Side-chain swaps in a nanobody against an Xre/MbcA/ParS-like antitoxin

The target is a gammaproteobacterial protein containing an antitoxin Xre/MbcA/ParS-like toxin-binding domain.

Target sequence: MRAEPSTIENHTAAVLDAAERICASRVQTRTWFHNEPIDVFDGQTAEQLVAAGHTEALCRYLRSLDAGWLG

Starting nanobody (VHH, 119 residues): QVQLQESGGGLVQAGGSLRLSCAASGYTYNIDMNAWYRQAPGKEREFVAAIFSLGLIKYADSVKGRFTISRDNAKNTVYLQMNSLKPEDTAVYYCAARVRIGGGEYDYWGQGTQVTVSS

Predicted starting complex, target first:
């Protein structure tokens, strides 16, 4: 049996979890998700990127930033 | 390929403020992260603050609420606003950048700027 986590809610949770590993602040992460324009993604917010189907690319980039600093 | 130049250090009374700048030049494309570290005499270099290309920010616990990191992409400059300074903030402050070039990641460091907080 397989379940595919394709809902906006599941994708949002994945992005928030990845971002929180970087900044260690749930409040900052939520503010960032809704409001912060991301230059490398043409000024779109994380919320807009999830809605446009770019969750995997965003999560991969977030993980690459985290892994680079933690060693 | 990337040169970092700190400025804004100096002597300040406890409770005071300083603003450090870190100007980047050279091949400044694809900067993943800018950070400030500091090193006090006889101690290991320690993390102070970072700002990531995605706009996320991280602070060391010892500076949260007092220091603010920001970035001006048009000027390729990162700032550290230091408020409510304490004698224990005395250190050489280094800016750093992690740059993604091709398939590799490269770290660049500035020469450091001295911050001295007197009581």

The site on the target combines helix residues A19, R21, I22, C23, Q28, W32, Y61, L62, S64 and L65 with loop residues A24, E36, I38, A67, G68, W69 and G71. Numbering runs sequentially along each chain, without an antibody scheme. All structures and binding effects here are computed predictions, not experimental measurements.

Each variant makes one or more swaps in the binder and is compared with the parent sequence, meaning the best design up to that point.

1. What happens with D32S+L56I, in the binder's CDR1 and CDR2? Prediction: The pair is very harmful. In the parent sequence, binder D32 hydrogen-bonds to target Y61 and rests against L65, while binder L56 lies against target A19, I22 and W32. The variant cannot be placed reliably on the target, so its contacts are unknown, and neither swap can be blamed alone.

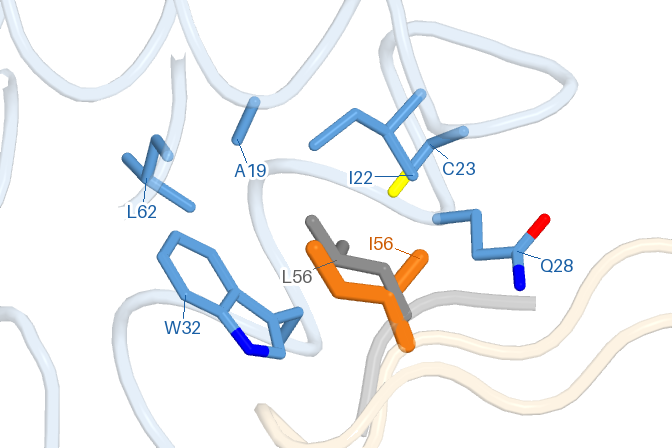
The L56I swap, with the old side chain in gray, the new one in orange, and target A19, I22, C23, Q28, W32 and L62 in blue. The close-ups each come from a single predicted structure, whose polar contacts are dashed; the text counts only contacts that most of the models share.

2. How does L56V fare on its own? Prediction: It does great harm, and again no dependable binding arrangement emerges. Valine is hydrophobic like leucine, but it is shorter and branches next to the backbone. It may be unable to fill the space that leucine occupies among target A19, I22 and W32.

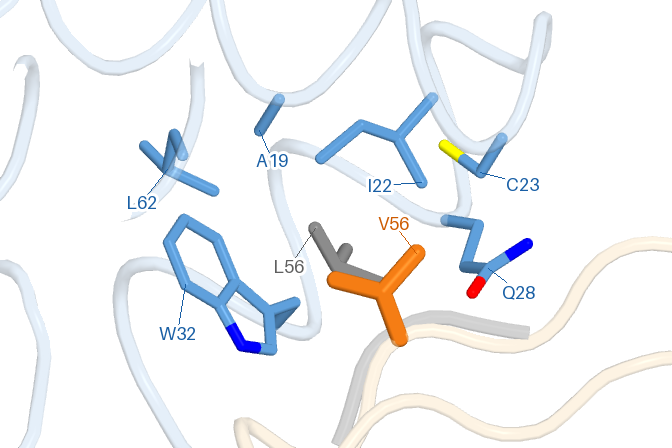
L56V, laid onto the parent sequence's pose, near target A19, I22, C23, Q28, W32 and L62.

3. What does L54I do in CDR2? Prediction: This swap is helpful and enters the parent sequence. Isoleucine keeps the backbone hydrogen bond to target W32 and the packing against W32, I38, Y61 and L65, though not against F41 or L62. Binder R98 gains contact with target W69, while binder D32 loses its bond to target Y61 and binder F52 leaves target L65. Isoleucine's shape may suit this hydrophobic patch better, but the contacts alone do not explain the gain.

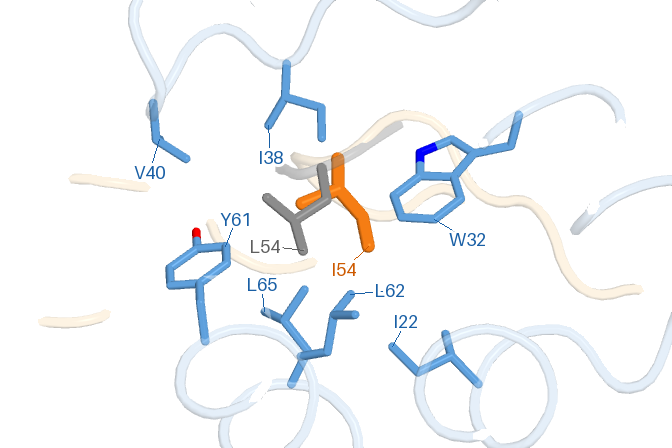
L54I among target I22, W32, I38, V40, Y61, L62 and L65.

4. What follows from D32Y in CDR1? Prediction: The change is harmless but brings no clear benefit, so it is not kept. Tyrosine leans on target L65 as aspartate does. Binder F47 and K58 pick up target W69, and binder F52 regains target L65. However, binder S53 loses its hydrogen bond to target Y61, and binder L56 withdraws from target C23 and Q28. The gains and losses may cancel.

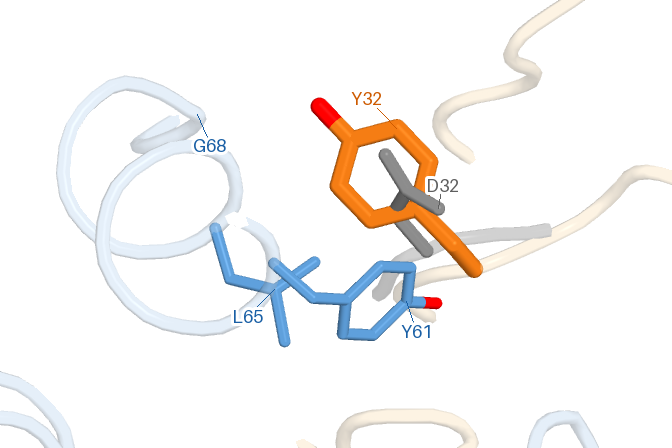
D32Y beside target Y61, L65 and G68.

5. How does I54P+R98H, spanning CDR2 and CDR3, compare? Prediction: It is severely harmful. Binder I54 normally bonds through its backbone to target W32 and sits in the hydrophobic patch, and binder R98 touches target W69. The variant gives no trustworthy complex to compare. Proline restricts the backbone and lacks an amide hydrogen, while histidine has less reach than arginine, so either could be responsible.

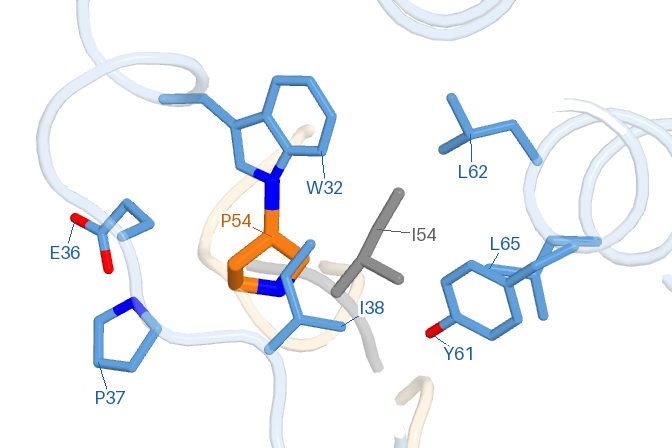
I54P with target W32, E36, P37, I38, Y61, L62 and L65.

6. What is the effect of I57T+E105Y, also in CDR2 and CDR3? Prediction: Together they are helpful, and both are carried forward. Threonine retains the backbone hydrogen bond to target Q28 and adds one through its hydroxyl, which isoleucine cannot do. Binder E105 only grazes target S64, and its replacement makes no lasting contact. Binder framework residue N73 also gains a bond to target D39. The extra polar contacts may contribute, but neither swap can claim the credit separately.

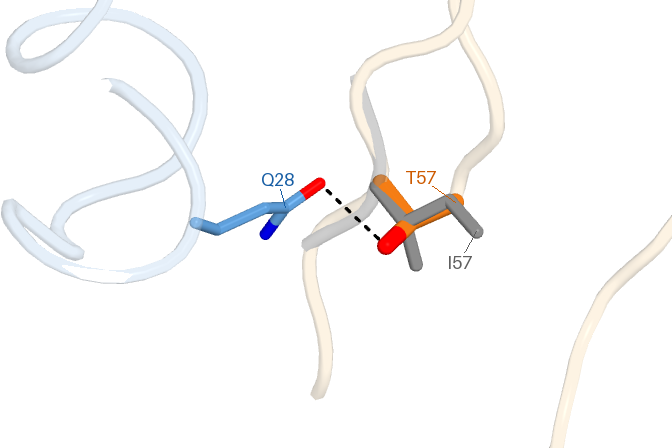
I57T next to target Q28.

7. Does K58R, in CDR2, make a difference? Prediction: Arginine is helpful here and joins the parent sequence. Lysine only brushes target I22 and C23, whereas arginine hydrogen-bonds to the backbone of target R21 and I22 and lies against W69. Its flat guanidinium group suits both carbonyl oxygens and aromatic rings, which plausibly outweighs the loss of the bond between binder N73 and target D39.

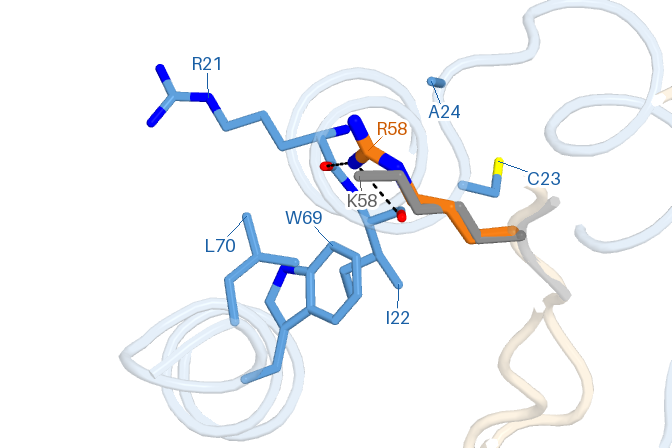
K58R near target R21, I22, C23, A24, W69 and L70.

8. What if I54L restores leucine in this setting? Prediction: The reversal is harmful, so isoleucine stays. Either residue bonds through its backbone to target W32 and touches W32, I38, Y61, L62 and L65. With leucine, binder F52 gains target L65 and binder L56 loses target Q28. These shifts explain little, but the preference for isoleucine agrees with variant 3 and may reflect a finer match of shape.

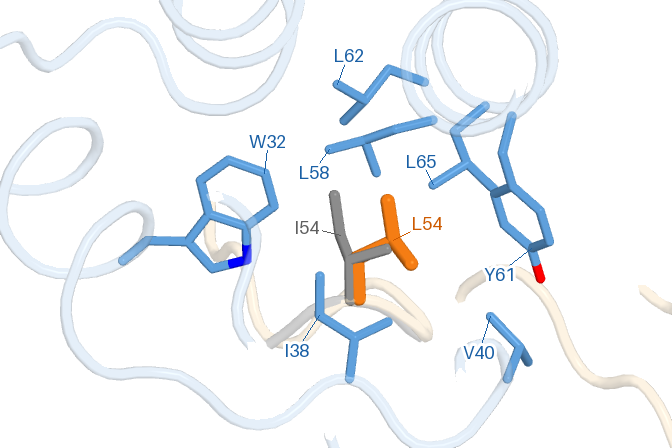
I54L among target W32, I38, V40, L58, Y61, L62 and L65.

9. How does the binder respond to T57Q? Prediction: The swap is harmless, leaving the design about level, and threonine is retained. Glutamine preserves the backbone hydrogen bond to target Q28 but loses the side-chain one, while binder R58 gains contact with target A24. This suggests that the hydroxyl bond is dispensable, a reason for caution in crediting it for variant 6.

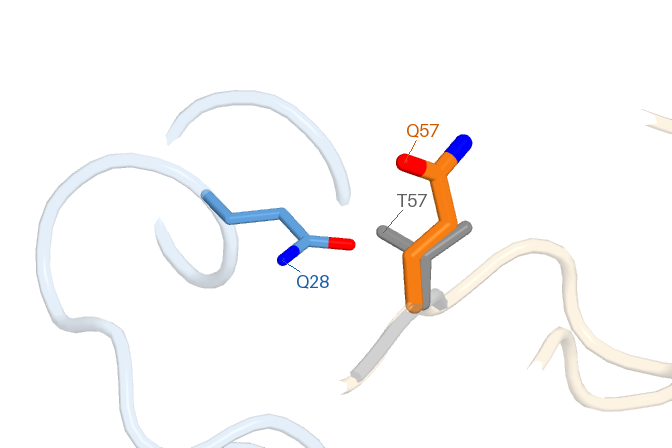
T57Q next to target Q28.

10. What does L56V do in the current parent sequence? Prediction: It is again very harmful. Leucine touches target A19, I22, C23, Q28 and W32, but valine misses A19 and Q28. Next door, binder T57 loses its hydrogen bonds to target Q28, and binder R58 loses its bond to the target R21 backbone. New contacts elsewhere, including binder I54 with target I22, do not compensate. Shortening this side chain seems to unsettle the adjoining stretch of CDR2.

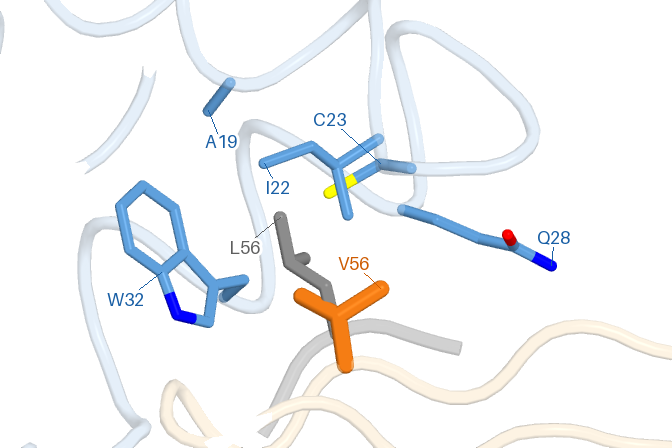
L56V with target A19, I22, C23, Q28 and W32.

11. How does D32Y fare against the current parent sequence? Prediction: This time it is harmful. Tyrosine still meets target L65, as aspartate does, but binder I54 loses its packing against target W32. With variant 4, this suggests that the bulky ring adds little of its own and can disturb other contacts, at a cost that depends on the surrounding sequence.

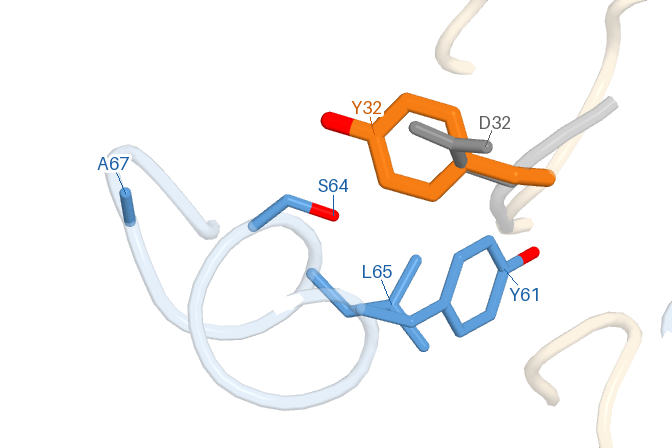
D32Y beside target Y61, S64, L65 and A67.

12. What comes of N30G in CDR1? Prediction: It is harmless, with no real change, and is not adopted. Neither asparagine nor glycine holds a persistent contact with the target, which probably explains why removing the side chain matters so little.

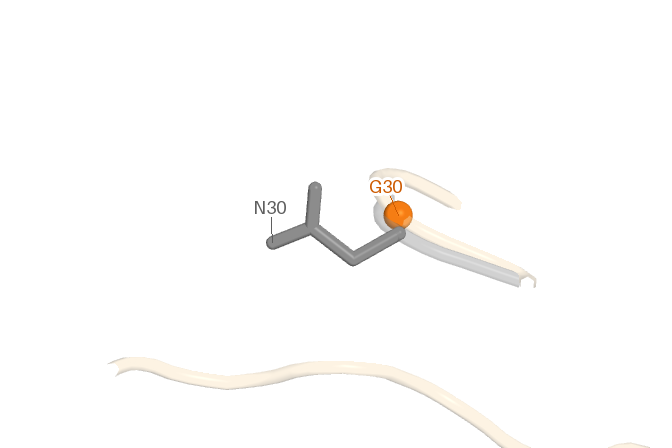
N30G, with no target residue close enough to be drawn.

13. What happens when L56S puts a hydroxyl into CDR2? Prediction: The effect is strongly harmful. Serine hydrogen-bonds to the target I22 backbone and touches C23, but gives up leucine's packing against A19, I22, Q28 and W32. Binder T57 again loses its bonds to target Q28, and binder R58 trades its bond to target I22 for simple contact. A new hydrogen bond appears to be a poor substitute for a well-fitted hydrophobic side chain.

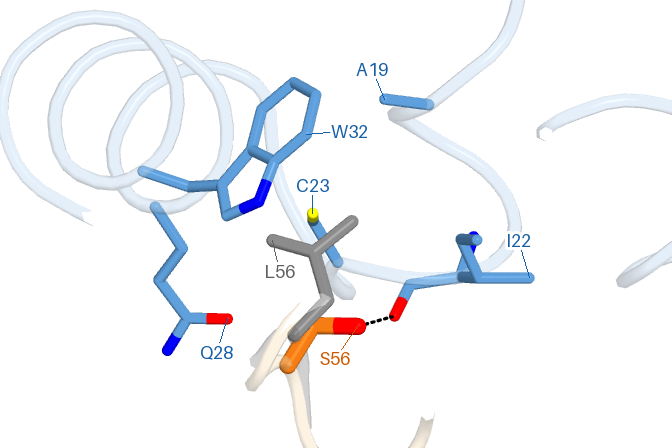
L56S with target A19, I22, C23, Q28 and W32.

14. How does an aromatic ring, through I54F, affect the design? Prediction: It is very harmful. Phenylalanine keeps isoleucine's target partners and adds I22, while binder D32 bonds to target Y61 and binder Y37 to the target W69 backbone. Yet binder L56 loses target I22, and binder R100 loses its hydrogen bond to target S64. The ring may crowd the patch and displace its neighbors, so added contacts need not mean a better fit.

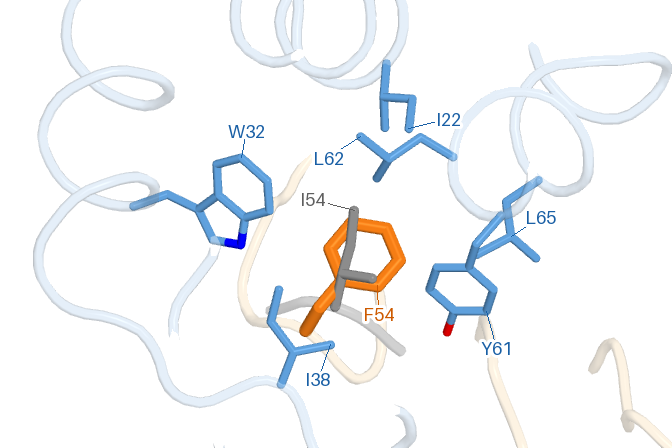
I54F among target I22, W32, I38, Y61, L62 and L65.

15. What is the result of F52L in CDR2? Prediction: Considerable harm follows. Phenylalanine lies against target I22 and W69, while leucine keeps I22 but touches L65 in place of W69. Aromatic rings pack well against tryptophan, and losing that pairing is a likely cause.

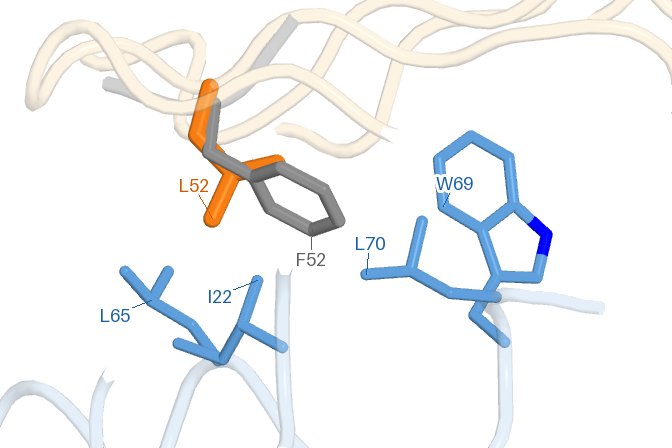
F52L near target I22, L65, W69 and L70.

16. Where does D32S+T57N leave the design? Prediction: The combination is harmful. Binder D32 rests on target L65, which serine scarcely reaches. Asparagine at binder position 57 keeps only the backbone bond to target Q28. Glutamine loses the same side-chain bond harmlessly in variant 9, which casts some suspicion on D32S, but the swaps are not separated here.

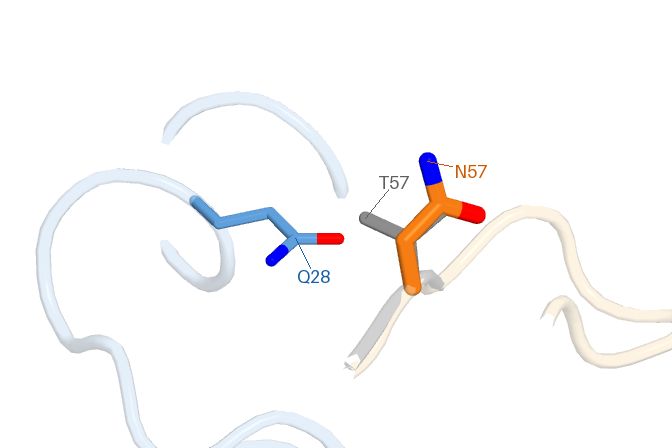
T57N next to target Q28.

17. What does F52I do? Prediction: This swap is highly harmful. Like leucine, isoleucine touches target I22 and L65 and loses phenylalanine's contact with W69. The same result from differently branched side chains suggests that hydrophobicity is not enough, and that this position needs the ring's reach or flat face.

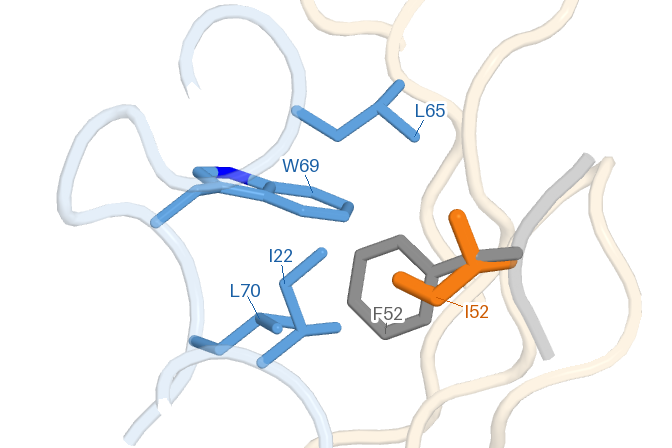
F52I near target I22, L65, W69 and L70.

The best design overall is variant 7, which carries L54I+I57T+K58R+E105Y. It is predicted to be far better than the starting nanobody, and its modelled interface is of moderate confidence.

Final sequence: QVQLQESGGGLVQAGGSLRLSCAASGYTYNIDMNAWYRQAPGKEREFVAAIFSIGLTRYADSVKGRFTISRDNAKNTVYLQMNSLKPEDTAVYYCAARVRIGGGYYDYWGQGTQVTVSS

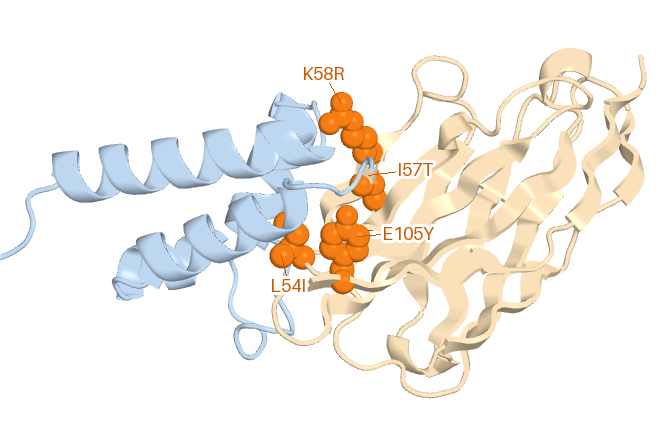
The whole final complex, with the target in pale blue, the binder in pale orange, and the side chains that differ from the start as orange spheres.

The predictions favor a binder whose CDR2 carries the interface with closely fitted hydrophobic side chains. Position 52 does best with phenylalanine against target I22 and W69. Position 54 prefers isoleucine against target W32, I38, Y61, L62 and L65, and position 56 prefers leucine against target A19, I22, C23, Q28 and W32.

Beside this core, they favor arginine at binder position 58, reaching target W69 and the backbone of R21 and I22. Binder position 57 accepts threonine or glutamine, each with a backbone bond to target Q28. Supporting contacts join binder D32 to target L65, binder S53 to target Y61, binder R100 to target S64, and binder M33, F47 and R98 to target W69, though most are not tested individually.

The swaps to avoid, on these predictions, are leucine or isoleucine at binder position 52, phenylalanine or leucine at 54, and the shorter valine or serine at 56. Tyrosine at binder position 32 is neutral at best, and proline at 54 is suspect, though seen only in a pair. In the core, matching shape appears to matter more than adding contacts.